# Mutating a nanobody against small nuclear ribonucleoprotein E

The target was small nuclear ribonucleoprotein E from Agaricomycotina.

Target sequence: MSGRKVMVQPINIIFSHLQKHNRVAIWLYDNNDFRIEAYIIGFDEFMNVVLDDAEEVYDCGAKPGKEVPPRRELGRILLKGDNITLIQPVTA

Starting nanobody, numbered sequentially along the chain: QVQLQESGGGLVMTGGSLRLSCAVSGRTFSVSTMAWFRQAPGKEREFVSGMFLRRGRTYSADSVKDRFTISRDKTKNTVYLQMNSLKPEDTAVYYCAAISAERAFLTVPVEFYDYWGQGTQVTVSS

A model of the two together, with the target as the first chain:
Amino acid sequence: MSGRKVMVQPINIIFSHLQKHNRVAIWLYDNNDFRIEAYIIGFDEFMNVVLDDAEEVYDCGAKPGKEVPPRRELGRILLKGDNITLIQPVTA
Amino acid sequence: QVQLQESGGGLVMTGGSLRLSCAVSGRTFSVSTMAWFRQAPGKEREFVSGMFLRRGRTYSADSVKDRFTISRDKTKNTVYLQMNSLKPEDTAVYYCAAISAERAFLTVPVEFYDYWGQGTQVTVSS
Repeated sequence: MSGRKVMVQPINIIFSHLQKHNRVAIWLYDNNDFRIEAYIIGFDEFMNVVLDDAEEVYDCGAKPGKEVPPRRELGRILLKGDNITLIQPVTA
Repeated sequence: QVQLQESGGGLVMTGGSLRLSCAVSGRTFSVSTMAWFRQAPGKEREFVSGMFLRRGRTYSADSVKDRFTISRDKTKNTVYLQMNSLKPEDTAVYYCAAISAERAFLTVPVEFYDYWGQGTQVTVSS
């Protein structure tokens, strides 16, 4: 690596998470109500992803004094790449 | 209906090179993704390198990406794994695997691969 940082293609970031088998948070286009937390277990050339142990997580819209809905288990799903705005590792 | 046969394994010294071949026969148009896996003694089978056959894009595990290159010869229906700068930890049985065309995904878990070769032994001696 010759510089301070390397430009990485978005699809390579997806492969990195798949290879490391780390859980990711996925934020969806035009959706502030929930995010998806899952493991990425496959992808295609159009950035569609196969997710395993996927959950809908609602704490991102939580307000003080309001009940946060429980996580909804989705299992194994296909998520269309066009709907993804951000993928990041889940912080412990 | 798809058969995979690996060849090219053998004994090589640390720092050496080998090229593995995977001959694909049968209904070859029904395969979308090819990958190489390896299994060292006492370890689970692990992903090494894979290729989307349609456009030829490739992805390799971090441990080998600077040393191993997956490629193919469309005219021979053959996929290769060029292994350079070999280390003793590369010692394993190497397997060629494929995914049927209707799924068209590159993936790491072994349970998603529909077709497997019988494996070829690679031994890297110090």

All structures and binding outcomes described here were computed, and none was measured.

Trial 1. With F52→N and R55→Y engineered into the starting nanobody, the target was predicted to find it a far looser partner. In the binder's CDR2, F52 had rested against target F43, D44 and E45, and R55 against E45. The variant had no reliable pose. Losing an aromatic ring and a positive charge beside acidic residues could both have mattered. The starting design remained the incumbent, the best design so far.

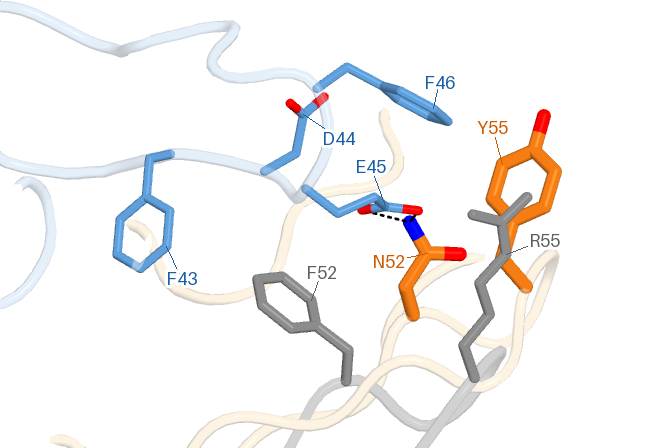
F52→N and R55→Y near target F43, D44, E45 and F46, with old side chains in gray, new ones in orange and target residues in blue. The close-ups each come from a single predicted structure, whose polar contacts are dashed; the text follows the consensus of the predictions, so the two can differ.

Trial 2. The effect of Y59→T was a predicted reduction in target engagement relative to the incumbent. Binder Y59, in CDR2, had covered a hydrophobic patch formed by target I11, F15 and F43. Threonine was probably too short to span it, although the variant could not be placed with enough confidence to show this. Y59 was retained.

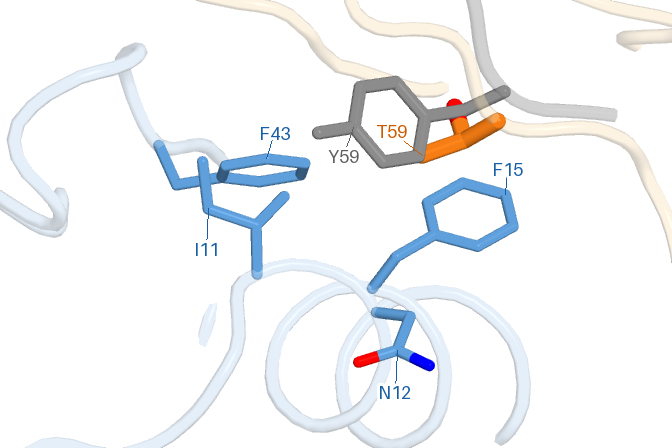
Y59→T beside target I11, N12, F15 and F43.

Trial 3. After R55→H and F105→V, the modelled interface was less stable, and the pair was discarded. Binder H55 still lay against target E45. In CDR3, F105 had reached target F43, D44, V50 and L78, whereas valine reached only F43. The smaller side chain may have left this surface underfilled, but its effect was not separated from that of H55.

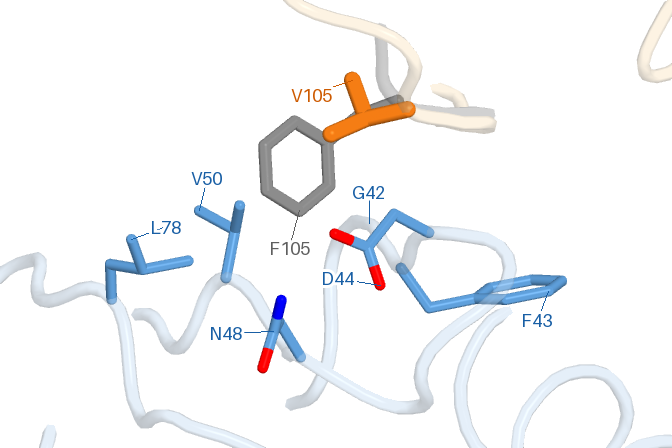
F105→V among target G42, F43, D44, N48, V50 and L78.

Trial 4. L106→I was predicted to be beneficial for binding and gave a new incumbent. This CDR3 residue kept its packing and backbone hydrogen bond with target F43, although it lost touch with F15. Binder T107 gave up a hydrogen bond to the target I41 backbone and settled against G42, while binder V108 formed a backbone hydrogen bond with I41 and P109 packed against that residue. Isoleucine's β-branch favors an extended backbone, which may have helped the loop lie along the target strand.

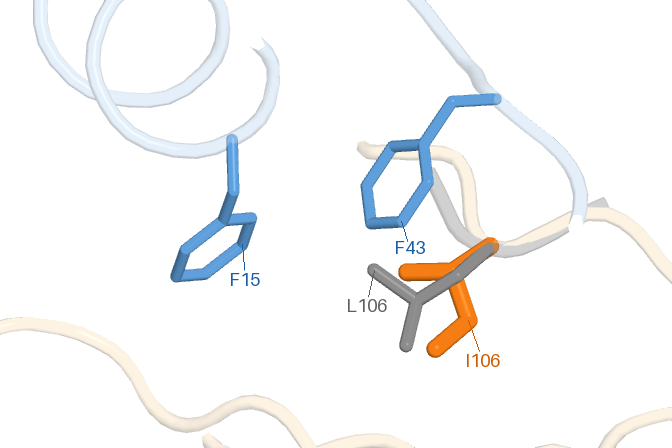
L106→I beside target F15 and F43.

Trial 5. As a result of F105→L and V108→M, predicted affinity rose greatly, and this variant became the incumbent. Binder L105 kept target F43, D44 and V50 but no longer reached L78. V108 had touched target L18; the longer, flexible methionine spread across F15, L18 and Q19 on the target helix, without valine's backbone bond to I41. Binder I106 regained F15, and T107 exchanged its G42 contact for its earlier bond to I41. This trial alone could not divide the credit between the mutations.

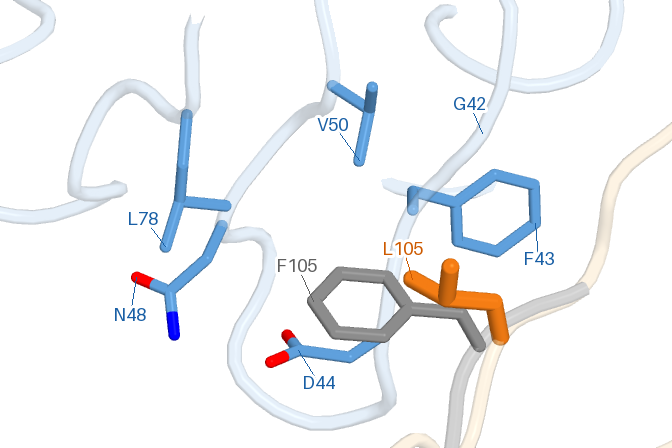
F105→L among target G42, F43, D44, N48, V50 and L78.

Trial 6. Once F52→D and Y59→M were introduced, the target was expected to hold the binder much more loosely than it held the incumbent. Both binder rings had touched target F43, with F52 also against D44 and E45, and Y59 against I11 and F15. No dependable pose emerged. Aspartate might have been repelled by the acidic pair, and methionine lacked tyrosine's flat face. Neither mutation was kept.

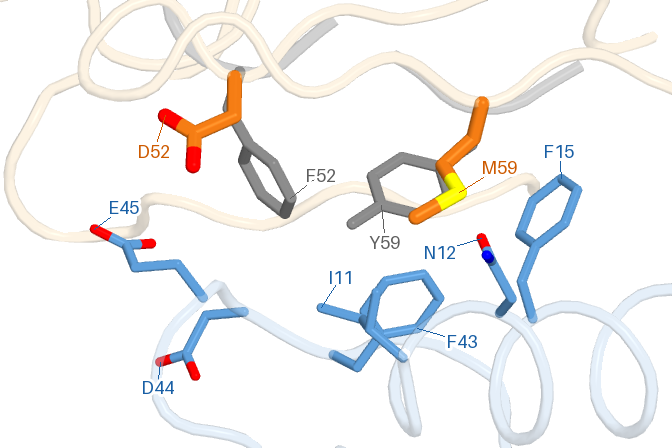
Y59→M and F52→D near target I11, N12, F15, F43, D44 and E45.

Trial 7. Together, the reversions L105→F and I106→L sharply reduced predicted engagement, so the incumbent stood. Binder F105 recovered target L78, and L106 made the same contacts as isoleucine with F15 and F43. However, the salt bridge between binder E111 and target R76 disappeared. The local contacts did not explain so large a decline, and a subtle shift of CDR3 may have been responsible.

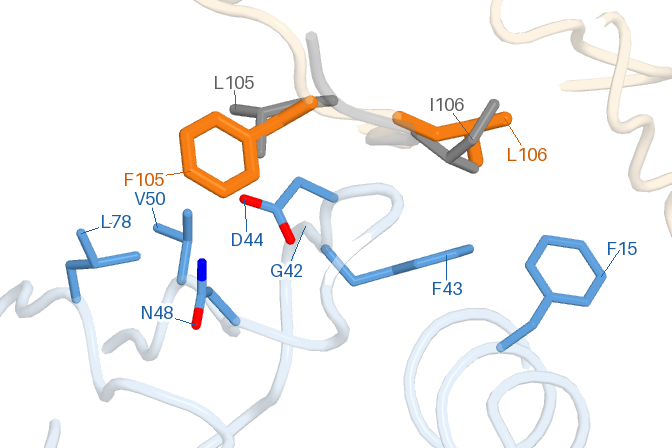
I106→L and L105→F near target F15, G42, F43, D44, N48, V50 and L78.

Trial 8. The interface after R57→Y and M108→Y was computed to be far less stable, and both were rejected. Binder position 57, in CDR2, merely went from grazing target I11 to grazing E45. Binder Y108 kept target L18 but exchanged F15 and Q19 for H21 and I41. The rigid ring may have fitted the helix less well than methionine, though a cost from losing R57 could not be excluded.

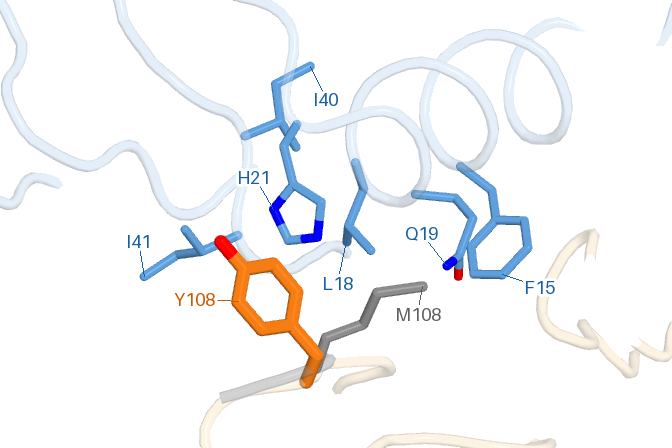
M108→Y among target F15, L18, Q19, H21, I40 and I41.

Trial 9. F52→I with R54→P was predicted to be highly detrimental to binding, and the incumbent was unchanged. Binder I52 touched target E45 but lost phenylalanine's contacts with F43 and D44. Binder R54, also in CDR2, had formed a salt bridge with E45, whereas proline made no lasting contact. Reduced packing, the missing charge and proline's constraint on the backbone were all possible causes.

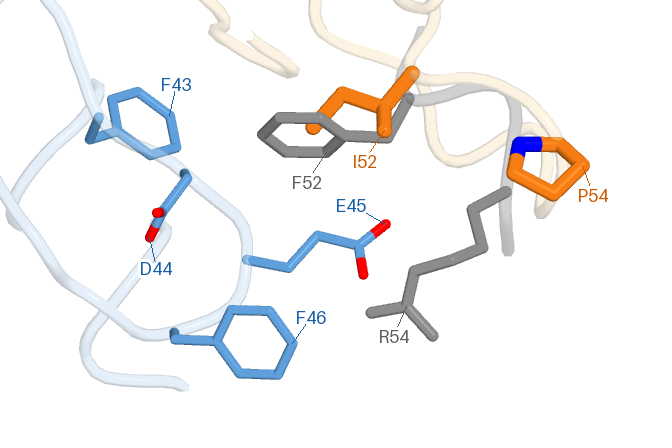
F52→I and R54→P beside target F43, D44, E45 and F46.

Trial 10. As a result of R57→Y and F112→G, much of the predicted affinity was lost, and neither was carried forward. Binder R57 had only brushed target I11, but F112, in CDR3, had packed against target I41 and R76. Glycine removed that side chain and probably loosened the loop. The explanation remained tentative because the pose was uncertain and R57→Y was never tried alone.

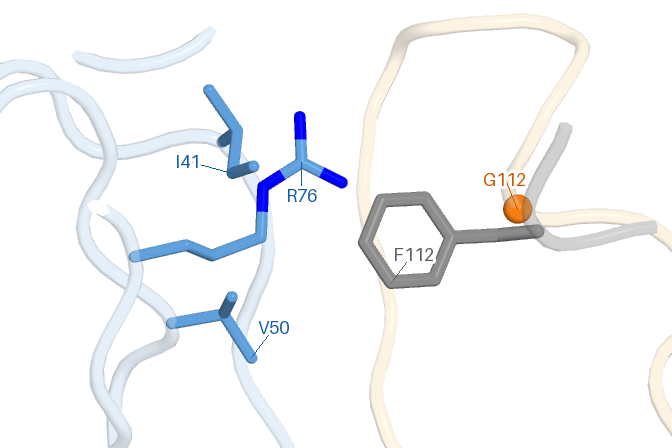
F112→G near target I41, V50 and R76, with the variant superimposed on the earlier design's pose.

Trial 11. With F52→N and R54→F in the binder, the target was predicted to find it a much looser partner, so the incumbent was retained. Binder N52 made a hydrogen bond to target E45 in place of the ring's packing on F43, D44 and E45. Binder F54 lost the salt bridge to E45 and found no steady contact. The new polar bond apparently could not offset the combined losses.

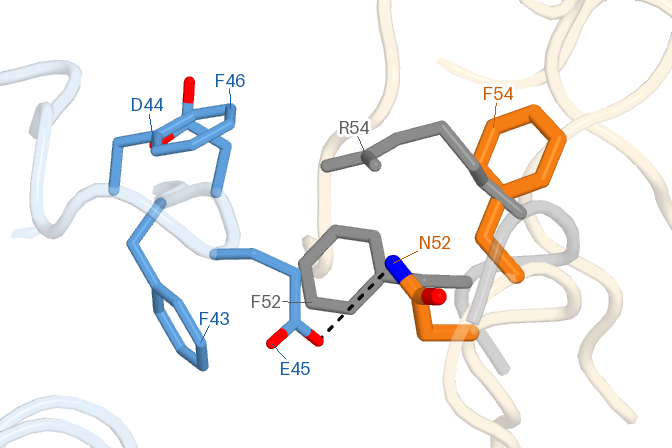
F52→N and R54→F beside target F43, D44, E45 and F46.

Trial 12. The effect of R54→K and T107→S was weaker modelled engagement, and the pair was set aside. Binder K54 kept a positive charge but only skimmed target E45, without arginine's salt bridge. Binder S107 preserved threonine's hydrogen bond to the target I41 backbone. Arginine's longer reach may have mattered, as may the methyl group that restricted threonine's conformation.

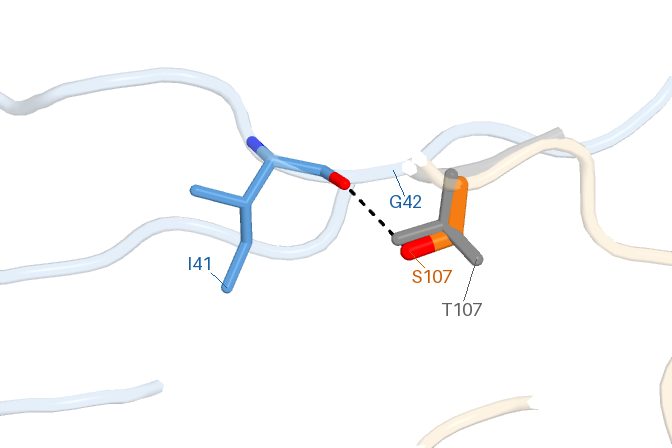
T107→S beside target I41 and G42.

Trial 13. After L105→F alone, the predicted interface was less stable, and leucine stayed. The binder's phenylalanine touched target F43 and D44 but lost V50, while neighboring I106 lost target F15. This single reversion showed that leucine contributed to the predicted advantage gained in trial 5. The decline was smaller than in trial 7, which also supported isoleucine at position 106.

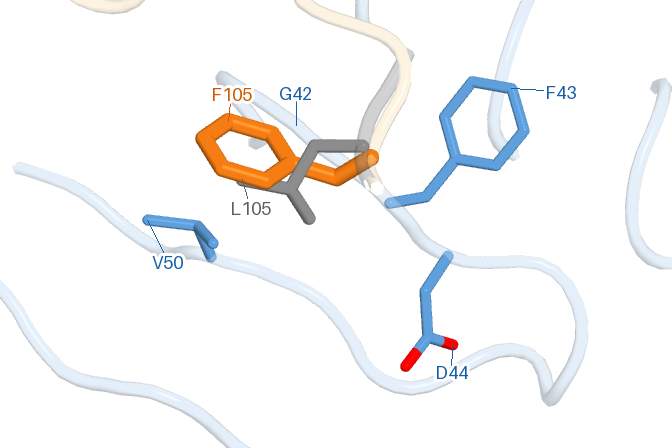
L105→F near target G42, F43, D44 and V50.

Trial 14. Y59→F with T107→N was expected to be strongly detrimental to binding, and the incumbent stood. Binder F59 maintained the packing on target I11, F15 and F43. Binder N107 lost the hydrogen bond to the target I41 backbone and made only glancing contact with I41 and G42, while I106 lost F15. These changes pointed toward position 107, but a role for tyrosine's hydroxyl remained possible.

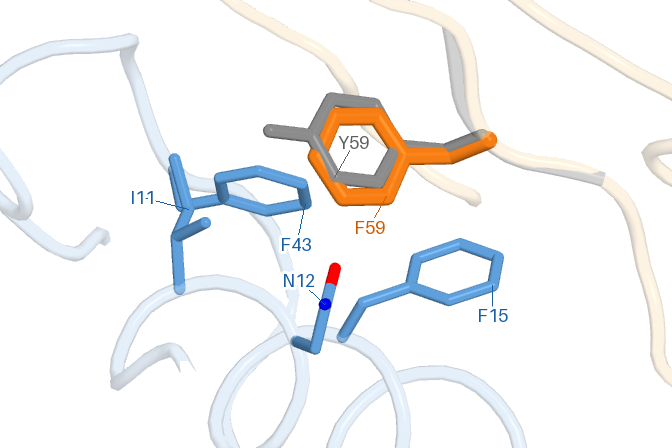
Y59→F beside target I11, N12, F15 and F43.

Trial 15. As a result of R57→S and L105→Y, predicted affinity fell, and neither mutation was adopted. Binder position 57 stayed marginal, shifting from target I11 to E45. Binder Y105 kept target F43, D44 and V50 and added L78. As in trial 7, an aromatic ring reached further without improving the design, possibly because its bulk disturbed the loop, although S57 may have contributed.

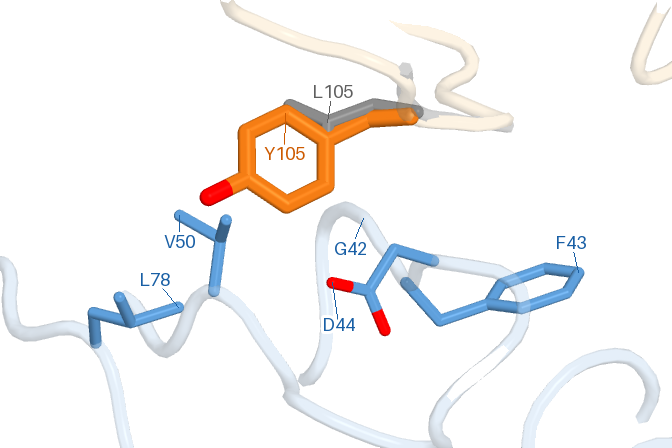
L105→Y among target G42, F43, D44, V50 and L78.

Trial 16. With M108→I engineered into the binder, the target was predicted to find it an essentially unchanged partner. The binder's isoleucine retained target L18 and Q19 but missed F15, suggesting that the F15 contact was dispensable at this position. With no clear gain, the incumbent kept methionine.

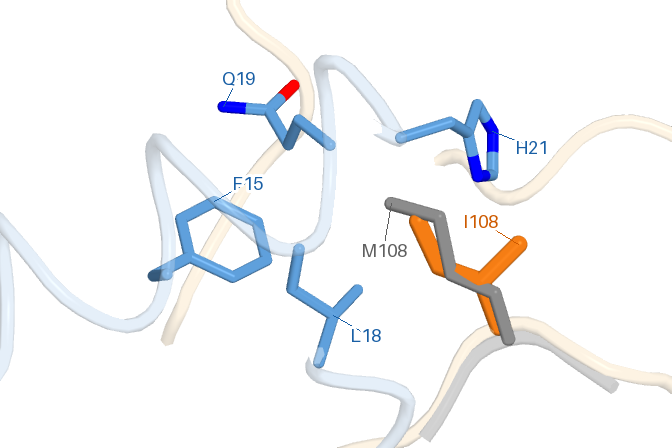
M108→I near target F15, L18, Q19 and H21.

Trial 17. The effect of A104→G and P109→E was improved predicted engagement, and this variant became the incumbent. Binder G104 only grazed target F43 and D44, as alanine had, and now E45 as well. Binder E109 packed against target I41, as proline had. Elsewhere, binder R103 gained contact with target F46, while L105 lost V50. Both mutations allowed more backbone freedom and may have let CDR3 resettle, but neither was tested alone.

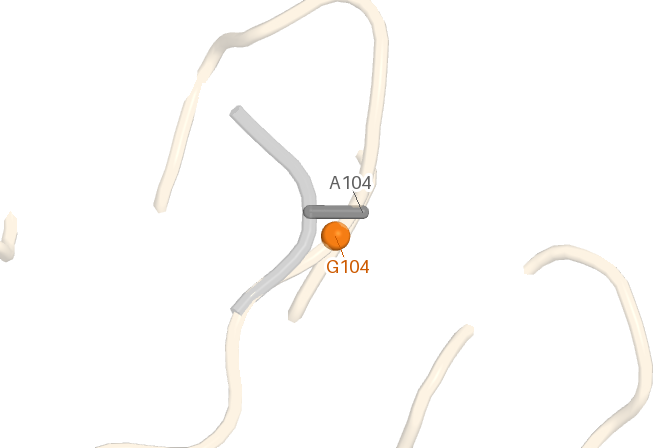
A104→G in the binder, with no target residue close enough to be drawn.

The best design overall came from trial 17 and carried A104→G, F105→L, L106→I, V108→M and P109→E, all in CDR3. Its interface was modelled with confidence, and it was predicted to bind far better than the starting nanobody.

Final sequence: QVQLQESGGGLVMTGGSLRLSCAVSGRTFSVSTMAWFRQAPGKEREFVSGMFLRRGRTYSADSVKDRFTISRDKTKNTVYLQMNSLKPEDTAVYYCAAISAERGLITMEVEFYDYWGQGTQVTVSS

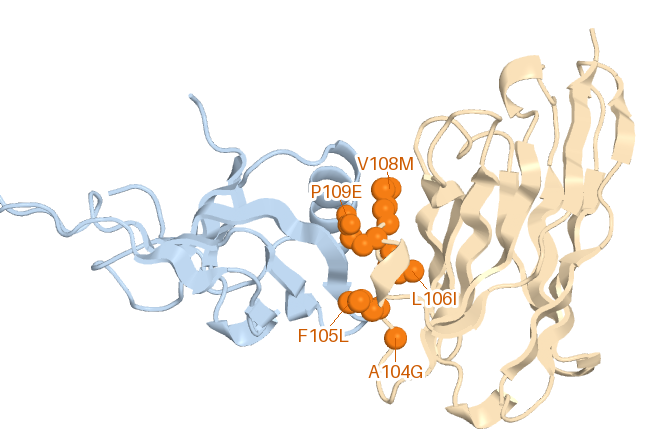
The whole final complex, with the target in pale blue, the binder in pale orange and side chains that differ from the start as orange spheres.

The predictions favored hydrophobic coverage of target F43 and the nearby helix. Aromatic binder residues supplied much of it: F52 on target F43, D44 and E45, Y59 on I11, F15 and F43, and framework F47 on F15. Binder F112 covered target I41. In CDR3, aliphatic side chains were preferred, with leucine at 105, isoleucine at 106, and methionine or isoleucine at 108 against target L18 and Q19.

Polar contacts completed the final model. Binder I106 and T107 formed hydrogen bonds to the target backbone at F43 and I41, respectively, and framework D62 bonded to target Q19. Binder R103 and E111 formed salt bridges with target D44 and R76, although these charges, like F47 and D62, were never varied.

The predictions argued most directly against threonine at binder position 59, phenylalanine at 105 and leucine at 106. Paired mutations also cautioned against replacing F52, R54, T107 or F112, and against valine at 105 or tyrosine at 105 or 108. Overall, they favored keeping the CDR2 rings and fitting CDR3 along the target strand with moderately sized aliphatic side chains.